# Designing an antibody Fv against an EthD family reductase

This site on an EthD family reductase from Actinomycetota poses a problem of mixed chemistry. Its helices are crowded with carboxylates, which are costly to bury without partners, yet hydrophobic side chains lie among them and an arginine sits on a nearby loop.

Target sequence: MIKTVTLLARRPDLTSEQFHDHWKNVHAPLVLAMSRVRRYVQCRPLVVPGREAPCDGVAEVWYDSVEDFLATADSPEYERLLDDEKNFMGAKTQDSVFVIVEEDEILAG

Starting Fv: VH: EVKLEESGAELVRPGASVTLSCAASGYTSTDDTVHWVKQPPVGGLEWIGTLNLRFGLTAYNQNFKGRATLTADKSSSTAYMELRSLTSEDSAVYYCTRLGRYTSDDDYYKVTEYWGQGTSVTVSS VL: DIQMTQSPSSLSASLGGKVTITCQSSQDIEGYLGWYQHKPGKGPRLLIHYTDSLQPDIPSRFSGSGSGRDYSFSISNLEPEDTATYYCLQRNVFPRTFGAGTKLELK

Predicted starting complex, target first:
């Protein structure tokens, strides 16, 4: 099992509320259309007085394998997902952090 | 207008390695996948492997596992395939292809594939 | 690996006619099937993606259909430039696998 972790930055002309509304209500259904996604979590940064969050959101997406991710990435559903990113996200290469991980579960919750 | 230009023909000896290149021009995205395909002189097309440019992940056909390595240089928009331990059975034309995407004017999602012209590799004993 | 059984291996047809090519997969591929045209000296050309979605600049005389394991590809109003080898490709499960191809010749 592998997981993609993405730190999202909102499109500069959107408010935080507009970004999160689109992400949850428009973008999330596109992720759910991808049949190989095992789990999907959207993380919203908490407002902490005196500390600026490094991103506007964290997306976590689980797949059974690298091969399942690559098959998903080669699908029409994934292309639709990528096209939607321009509707709410800032520039990826400057504002986004990506990582692919395997998890070691130390304590089950 | 997107074009994929592949490197020139190769003549190599058994046991050697070759690195083929595939340069994209007119391309605006680095988030796409790159595939490599083998066309032997006799028989049909065979998929070799895939490189996802967004995450740098690869997957290989088992027939090429351990012998093929896919890489890319995003600054030059060039993908590479190294194929090692060559035999006469590796003599073939090798294509690169990238899956492009576009916004549909209707409800249907559409994709476009761009293919290189092919690179001939000849392995002579 | 998913085996793609493509039929027929070759066809001969008349200008203005219609041909149908089929592909059967060894397991359900959920419609993740493309149809390609391949001419000597050129790279393959994607005609139809995801069973029945025509690519830009591809005439509507090309069509595809199917589901599950059984897929069809048709060309109507055949023209001289349709002489080529046609392949199906499944993209549902790694590795991607091609049909053996259908060689189309026009009389």
């Amino acid at each position: 099992m592998i997981k993609t972790v993405t730190l999202l930055a909102r499109r500069p002309d959107l408010t935080s509320e507009q970004f999160h509304d689109h992400w949850k209500n428009v973008h999330a259904p596109l992720v759910l259309a991808m049949s190989r996604v095992r789990r999907y979590v959207q993380c919203r940064p908490l407002v902490v007085p005196g500390r600026e969050a490094p991103c506007d959101g964290v997306a976590e997406v689980w797949y059974d394998s690298v091969e399942d991710f690559l098959a998903t990435a080669d699908s029409p559903e994934y292309e639709r997902l990528l096209d939607d990113e321009k509707n709410f996200m800032g520039a990826k290469t400057q504002d986004s952090v990506f990582v692919i991980v395997e998890e070691d579960e130390i304590l089950a919750g | 207008e997107v074009k994929l230009e592949e490197s020139g023909a190769e003549l190599v000896r058994p046991g050697a390695s070759v690195t083929l290149s595939c340069a994209a021009s007119g391309y605006t995205s680095t988030d796409d996948t790159v595939h490599w395909v083998k066309q032997p002189p006799v028989g049909g097309l065979e998929w070799i492997g895939t490189l996802n440019l967004r995450f740098g992940l690869t997957a290989y056909n088992q027939n090429f596992k351990g012998r093929a390595t896919l890489t890319a240089d995003k600054s030059s928009s060039t993908a590479y395939m190294e194929l090692r331990s060559l035999t006469s059975e590796d003599s073939a034309v090798y294509y690169c292809t990238r899956l492009g995407r576009y916004t549909s004017d209707d409800d249907y999602y559409k994709v476009t594939e761009y293919w290189g012209q092919g690179t001939s590799v000849t392995v002579s004993s | 690996d998913i085996q793609m059984t493509q039929s027929p291996s070759s066809l001969s047809a008349s200008l203005g006619g219609k041909v149908t090519i089929t592909c059967q997969s060894s397991q359900d591929i959920e419609g993740y099937l493309g149809w390609y045209q391949h001419k000597p000296g050129k790279g393959p050309r994607l005609l139809i993606h995801y069973t029945d979605s025509l690519q830009p600049d591809i005439p509507s005389r090309f069509s595809g259909s199917g589901s599950g394991r059984d897929y069809s590809f048709s060309i109507s109003n055949l023209e001289p430039e349709d002489t080529a080898t046609y392949y199906c490709l499944q993209r549902n499960v790694f590795p991607r696998t091609f049909g053996a191809g259908t060689k189309l010749e026009l009389k």

All structures and outcomes here come from computation, and no affinity is measured. HC and LC mark the binder's heavy and light chains, numbered sequentially along each. Every mutant is made from, and compared with, the template, meaning the best design so far.

Mutant 1. With LC Tyr32 to Phe, the binder's predicted hold on the target loosens. This CDR-L1 tyrosine lies against target Ser75, Pro76 and Glu77 and hydrogen-bonds to Glu77. Phe keeps the ring but lacks the hydroxyl, which suggests that the bond matters, although the mutant cannot be placed reliably enough to tell.

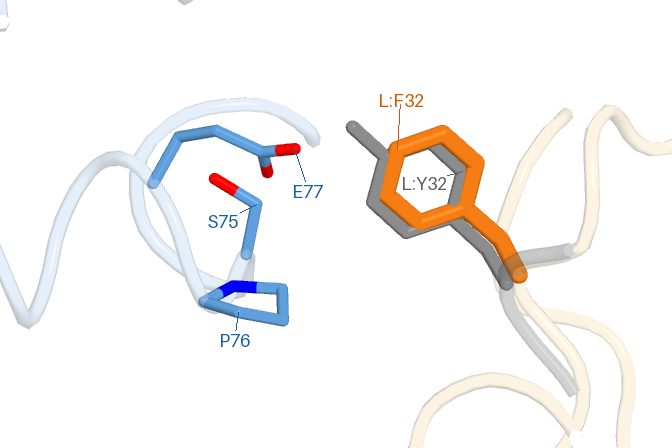
LC Tyr32 to Phe, laid onto the template's pose by target Ser75, Pro76 and Glu77, with the old side chain gray, the new one orange and target residues blue. These views use one predicted model apiece and draw its polar contacts as dashes; the text follows the consensus of the predictions, so the two can differ.

Mutant 2. Computationally, the binder carrying HC Tyr109 to Phe binds comparably to the template. In CDR-H3, Tyr109 rests on target Glu79 and Arg80 and hydrogen-bonds to their backbone, whereas Phe makes no consistent contact. Those interactions appear dispensable at this stage, and the template stays.

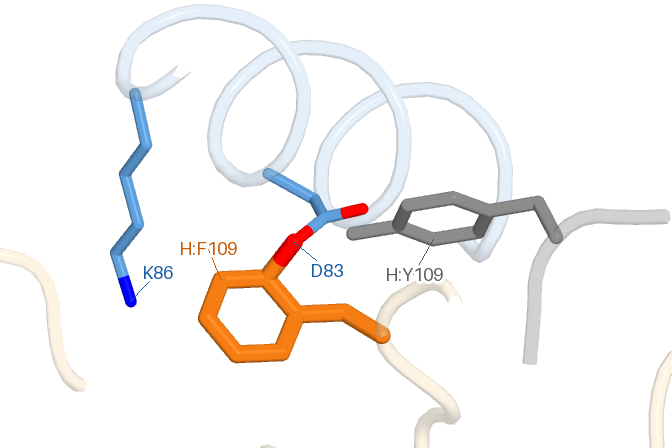
HC Tyr109 to Phe near target Asp83 and Lys86, with the template laid onto the new pose.

Mutant 3. In silico, the affinity of the LC Phe94 to Leu mutant improves. The CDR-L3 phenylalanine spans target Glu67, Leu70 and Ala71, while the smaller leucine settles on Leu70 alone. Elsewhere, HC Leu57 reaches target Leu70 and HC Tyr109 gains a hydrogen bond to target Glu77, though HC Arg54 and Arg101 lose contacts. Less bulk may let the Fv seat better against the helix. Leu94 enters the template.

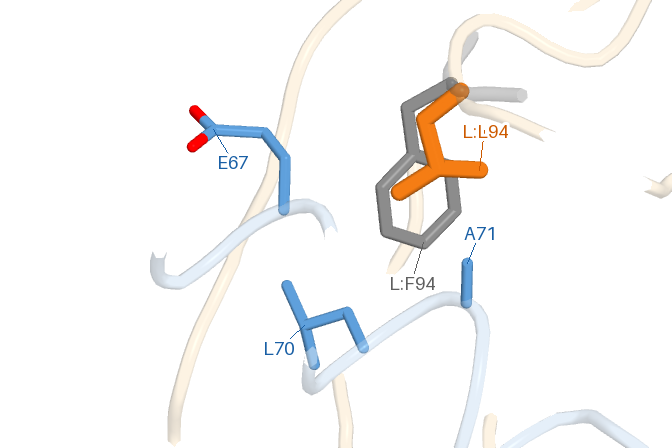
LC Phe94 to Leu beside target Glu67, Leu70 and Ala71.

Mutant 4. With HC Phe55 to Leu, the modelled grip is essentially unchanged. Either side chain at this CDR-H2 position covers target Phe69, Phe98 and Ile100, so this hydrophobic patch seems not to require an aromatic partner. The template keeps Phe.

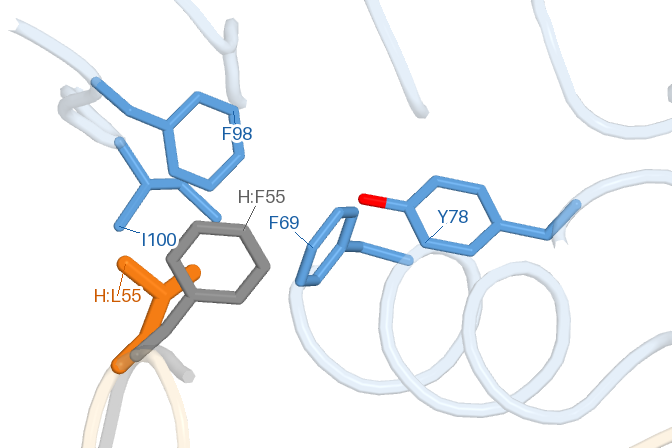
HC Phe55 to Leu among target Phe69, Tyr78, Phe98 and Ile100.

Mutant 5. The binder carrying HC Arg101 to Asp is computed to bind more favorably than the template. This CDR-H3 arginine forms salt bridges with target Glu79 and Asp83 in the starting design, but has no stable partner in the current template, and Asp has none either. HC Tyr108 gains contact with target Glu79, while HC Arg54 and LC Arg91 lose hydrogen bonds. Direct contacts do not explain why an acid helps near an acidic surface; it may act through the loop's shape. Asp101 is carried forward.

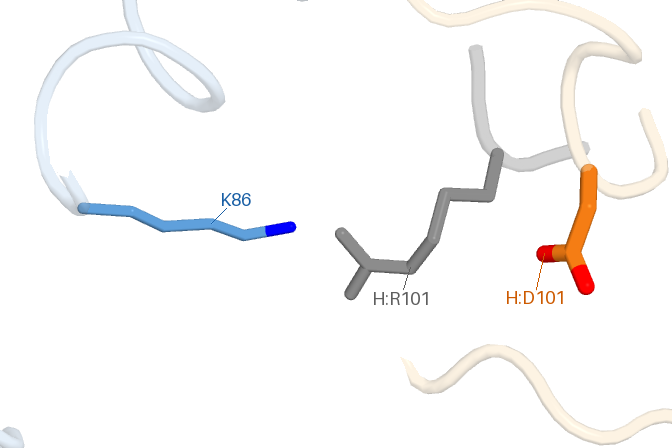
HC Arg101 to Asp near target Lys86.

Mutant 6. Predicted affinity falls far below the template's for HC Asp101 to Tyr. Unlike Asp, the new ring touches the target, at Glu79. However, HC Tyr108 comes off target Pro76 and Glu79, and HC Thr33 off target Asp74. The ring seems to displace a more useful neighbor, and new bonds from LC Arg91 to target Asp74 do not compensate.

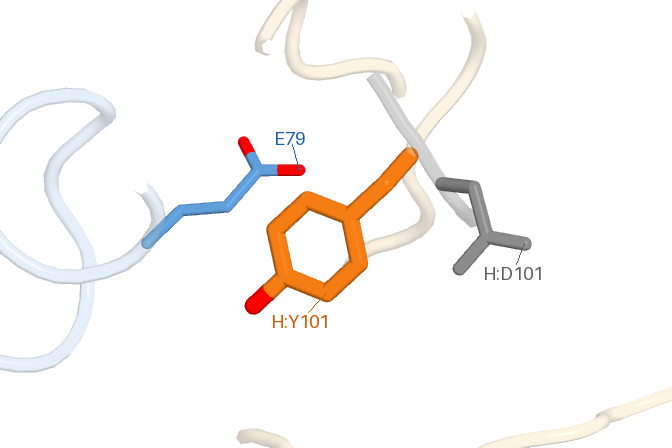
HC Asp101 to Tyr at target Glu79, with the template laid onto the new pose.

Mutant 7. With HC Tyr109 to Val, the computed hold weakens. Tyr109 now lies on target Pro76 and hydrogen-bonds to Glu77. Valine does neither and meets target Lys86 in a shifted pose, where HC Asn52 and Leu57 leave target Leu70. The short side chain may be unable to keep the Fv in register.

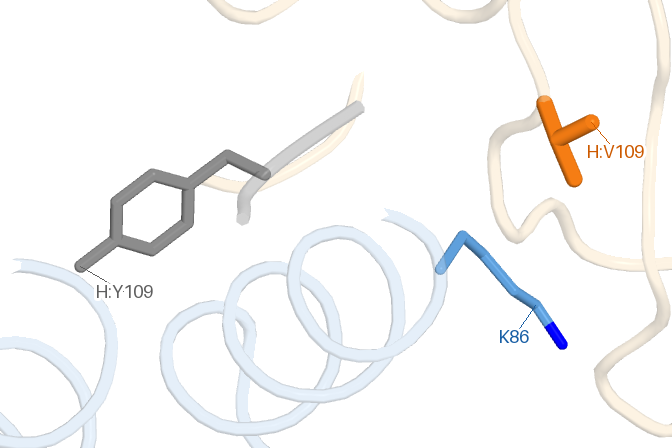
HC Tyr109 to Val near target Lys86, with the template laid onto the new pose.

Mutant 8. Computationally, the binder carrying LC Tyr32 to Asp compares very unfavorably with the template. Packing on target Pro76 and Glu77 and the hydrogen bond to Glu77 give way to a glancing contact with target Arg36. LC Glu30 also loses its bond to target Ser35. Asp cannot donate a hydrogen bond to Glu77 and probably repels it.

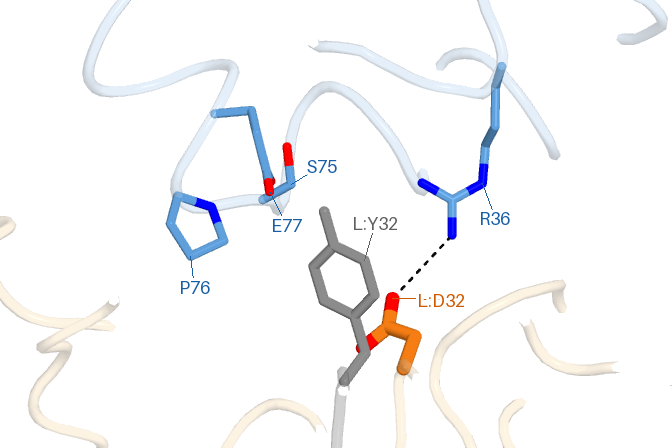
LC Tyr32 to Asp with target Arg36, Ser75, Pro76 and Glu77.

Mutant 9. In silico, affinity declines sharply for HC Tyr109 to Trp. The indole sits against target Pro76 and Glu77, but the hydrogen bond to Glu77 is gone. Since Phe is tolerated in an earlier template, the missing hydroxyl may be only part of the cost, with the larger ring also fitting poorly.

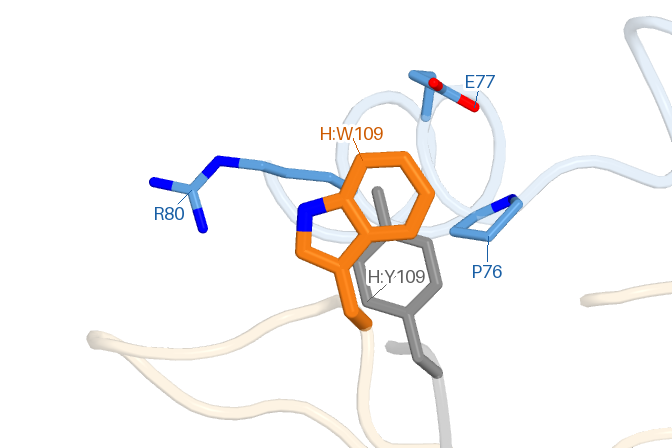
HC Tyr109 to Trp beside target Pro76, Glu77 and Arg80.

Mutant 10. With HC His35 to Arg, the predicted grip loosens greatly. His35, in CDR-H1, hydrogen-bonds to target Asp74, and the mutant yields no trustworthy docked structure. Arginine could pair with an aspartate in principle, but it may be too long here, especially as LC Arg96 already forms a salt bridge with that carboxylate.

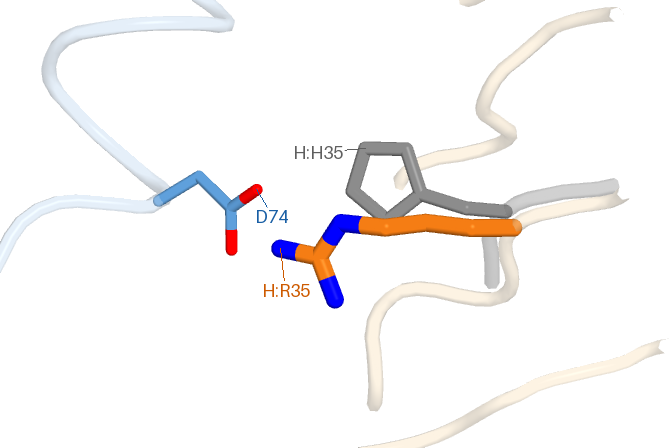
HC His35 to Arg, laid onto the template's pose at target Asp74.

Mutant 11. The binder carrying LC Tyr50 to Lys is modelled as binding far less favorably than the template. This CDR-L2 tyrosine has no persistent target contact, and the mutant's placement is uncertain, so contacts offer no explanation. The ring may support neighboring loops in a way that lysine cannot.

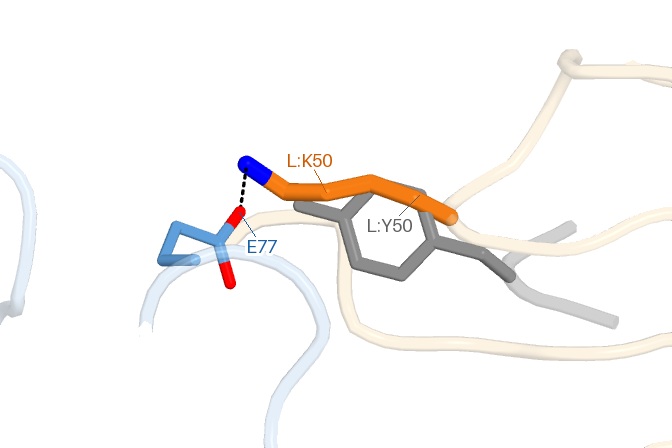
LC Tyr50 to Lys near target Glu77.

Mutant 12. Computed affinity rises above the template's for LC Asn92 to Val. In CDR-L3, Asn92 hydrogen-bonds to target Arg36 through both backbone and side chain, while Val only grazes target Arg36 and Ala71. LC Glu30, however, gains a salt bridge with Arg36. Removing the amide plausibly frees the arginine for a charged partner. Val92 joins the template.

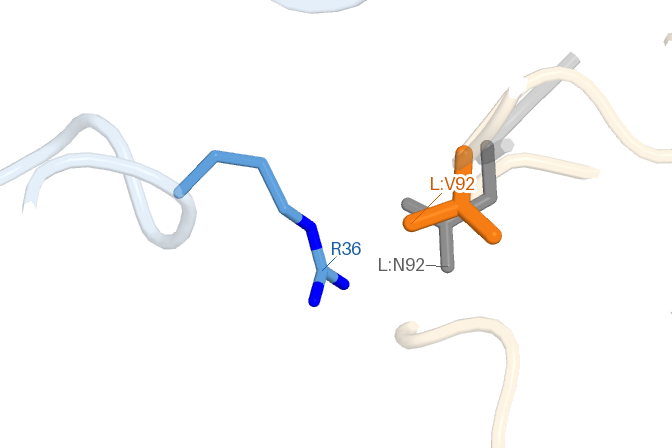
LC Asn92 to Val beside target Arg36.

Mutant 13. With HC Asp101 to Tyr, now alongside LC Val92, the predicted hold slackens severely. The ring again takes up contact with target Glu79, where Asp has none. HC Tyr102 and Tyr108 both lose that residue, and Tyr108 also leaves target Pro76. The repeat supports the idea that a ring here competes with its own loop.

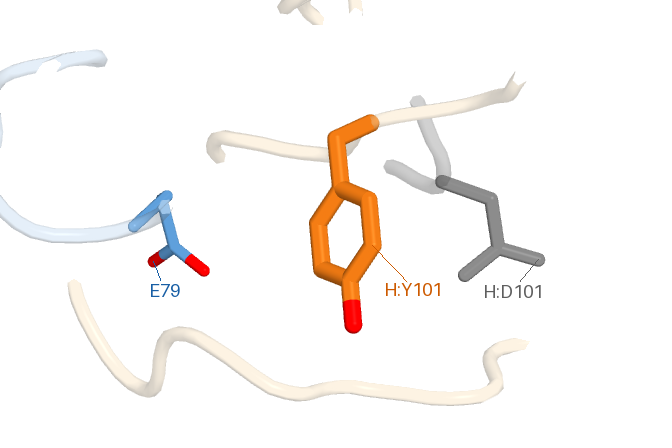
HC Asp101 to Tyr against target Glu79.

Mutant 14. Computationally, the binder carrying LC Glu30 to Tyr falls well short of the template. Glu30, in CDR-L1, hydrogen-bonds to target Ser35 and pairs with Arg36, whereas Tyr finds no lasting partner. This basic loop appears to need the carboxylate, consistent with mutant 12.

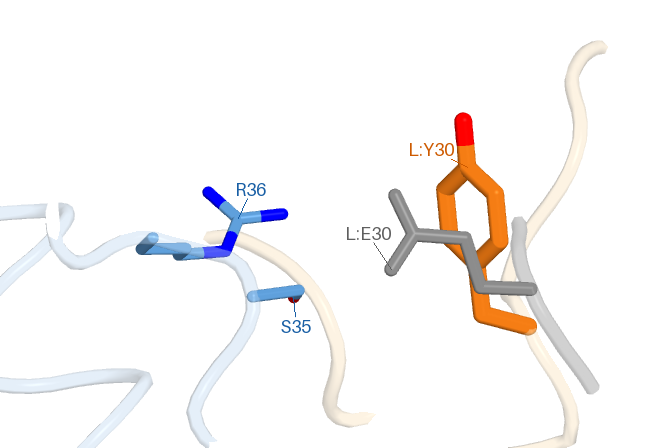
LC Glu30 to Tyr near target Ser35 and Arg36.

Mutant 15. In silico, the HC Tyr108 to Asn mutant has lower affinity than the template. The CDR-H3 tyrosine stretches across target Pro76, Glu79, Arg80 and Asp83 and hydrogen-bonds to Asp83. Asn keeps none of this, and HC Tyr109 loses its bond to target Glu77 while gaining contact with Arg80. A short amide probably cannot replace the ring's reach and broad surface.

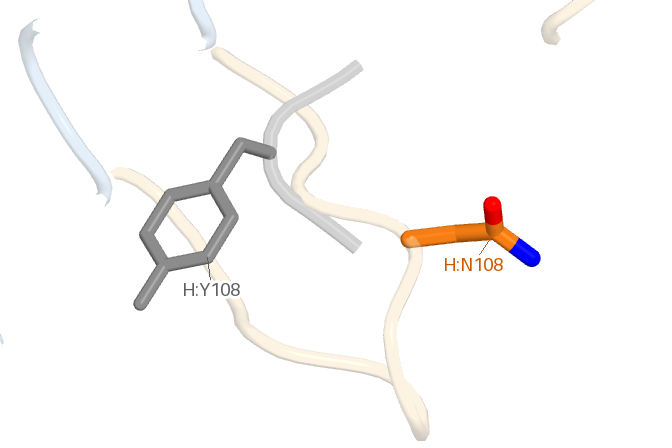
HC Tyr108 to Asn, with the template laid onto the new pose and no target residue close enough to draw.

## Overall design

The best design is mutant 12, which combines LC Phe94 to Leu, HC Arg101 to Asp and LC Asn92 to Val. It is predicted to bind far better than the starting Fv, with moderate confidence in the interface.

Final Fv: VH: EVKLEESGAELVRPGASVTLSCAASGYTSTDDTVHWVKQPPVGGLEWIGTLNLRFGLTAYNQNFKGRATLTADKSSSTAYMELRSLTSEDSAVYYCTRLGDYTSDDDYYKVTEYWGQGTSVTVSS VL: DIQMTQSPSSLSASLGGKVTITCQSSQDIEGYLGWYQHKPGKGPRLLIHYTDSLQPDIPSRFSGSGSGRDYSFSISNLEPEDTATYYCLQRVVLPRTFGAGTKLELK

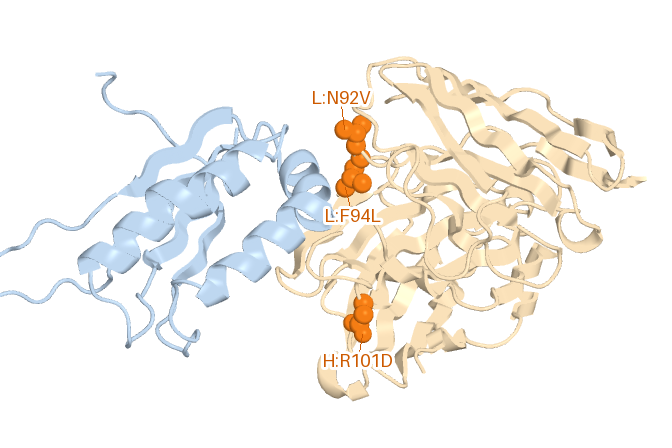
The final complex, with the target pale blue, the binder pale orange and the side chains that differ from the start as orange spheres.

## What the target wants

The predictions favor tyrosines along the acidic helix, where they supply both packing and hydrogen bonds: LC Tyr32 and HC Tyr109 for target Glu77, and HC Tyr108 for target Asp83. Target Asp74 is met by HC His35 and LC Arg96, though the latter is untested. Target Ser35 and Arg36 favor an acid at LC 30, with Val preferred over Asn at LC 92. The patch around target Phe69 and Phe98 accepts Phe or Leu at HC 55, with HC Leu57 alongside. Leu is preferred over Phe at LC 94, and Asp over Arg or Tyr at HC 101.

The models argue against extra bulk at HC 35 or 109, a ring at HC 101 or LC 30, Phe or Asp at LC 32, and short side chains at HC 108 or 109. Positive charge is no general answer to this acidic site: Arg at HC 35 and Lys at LC 50 both bring large predicted losses.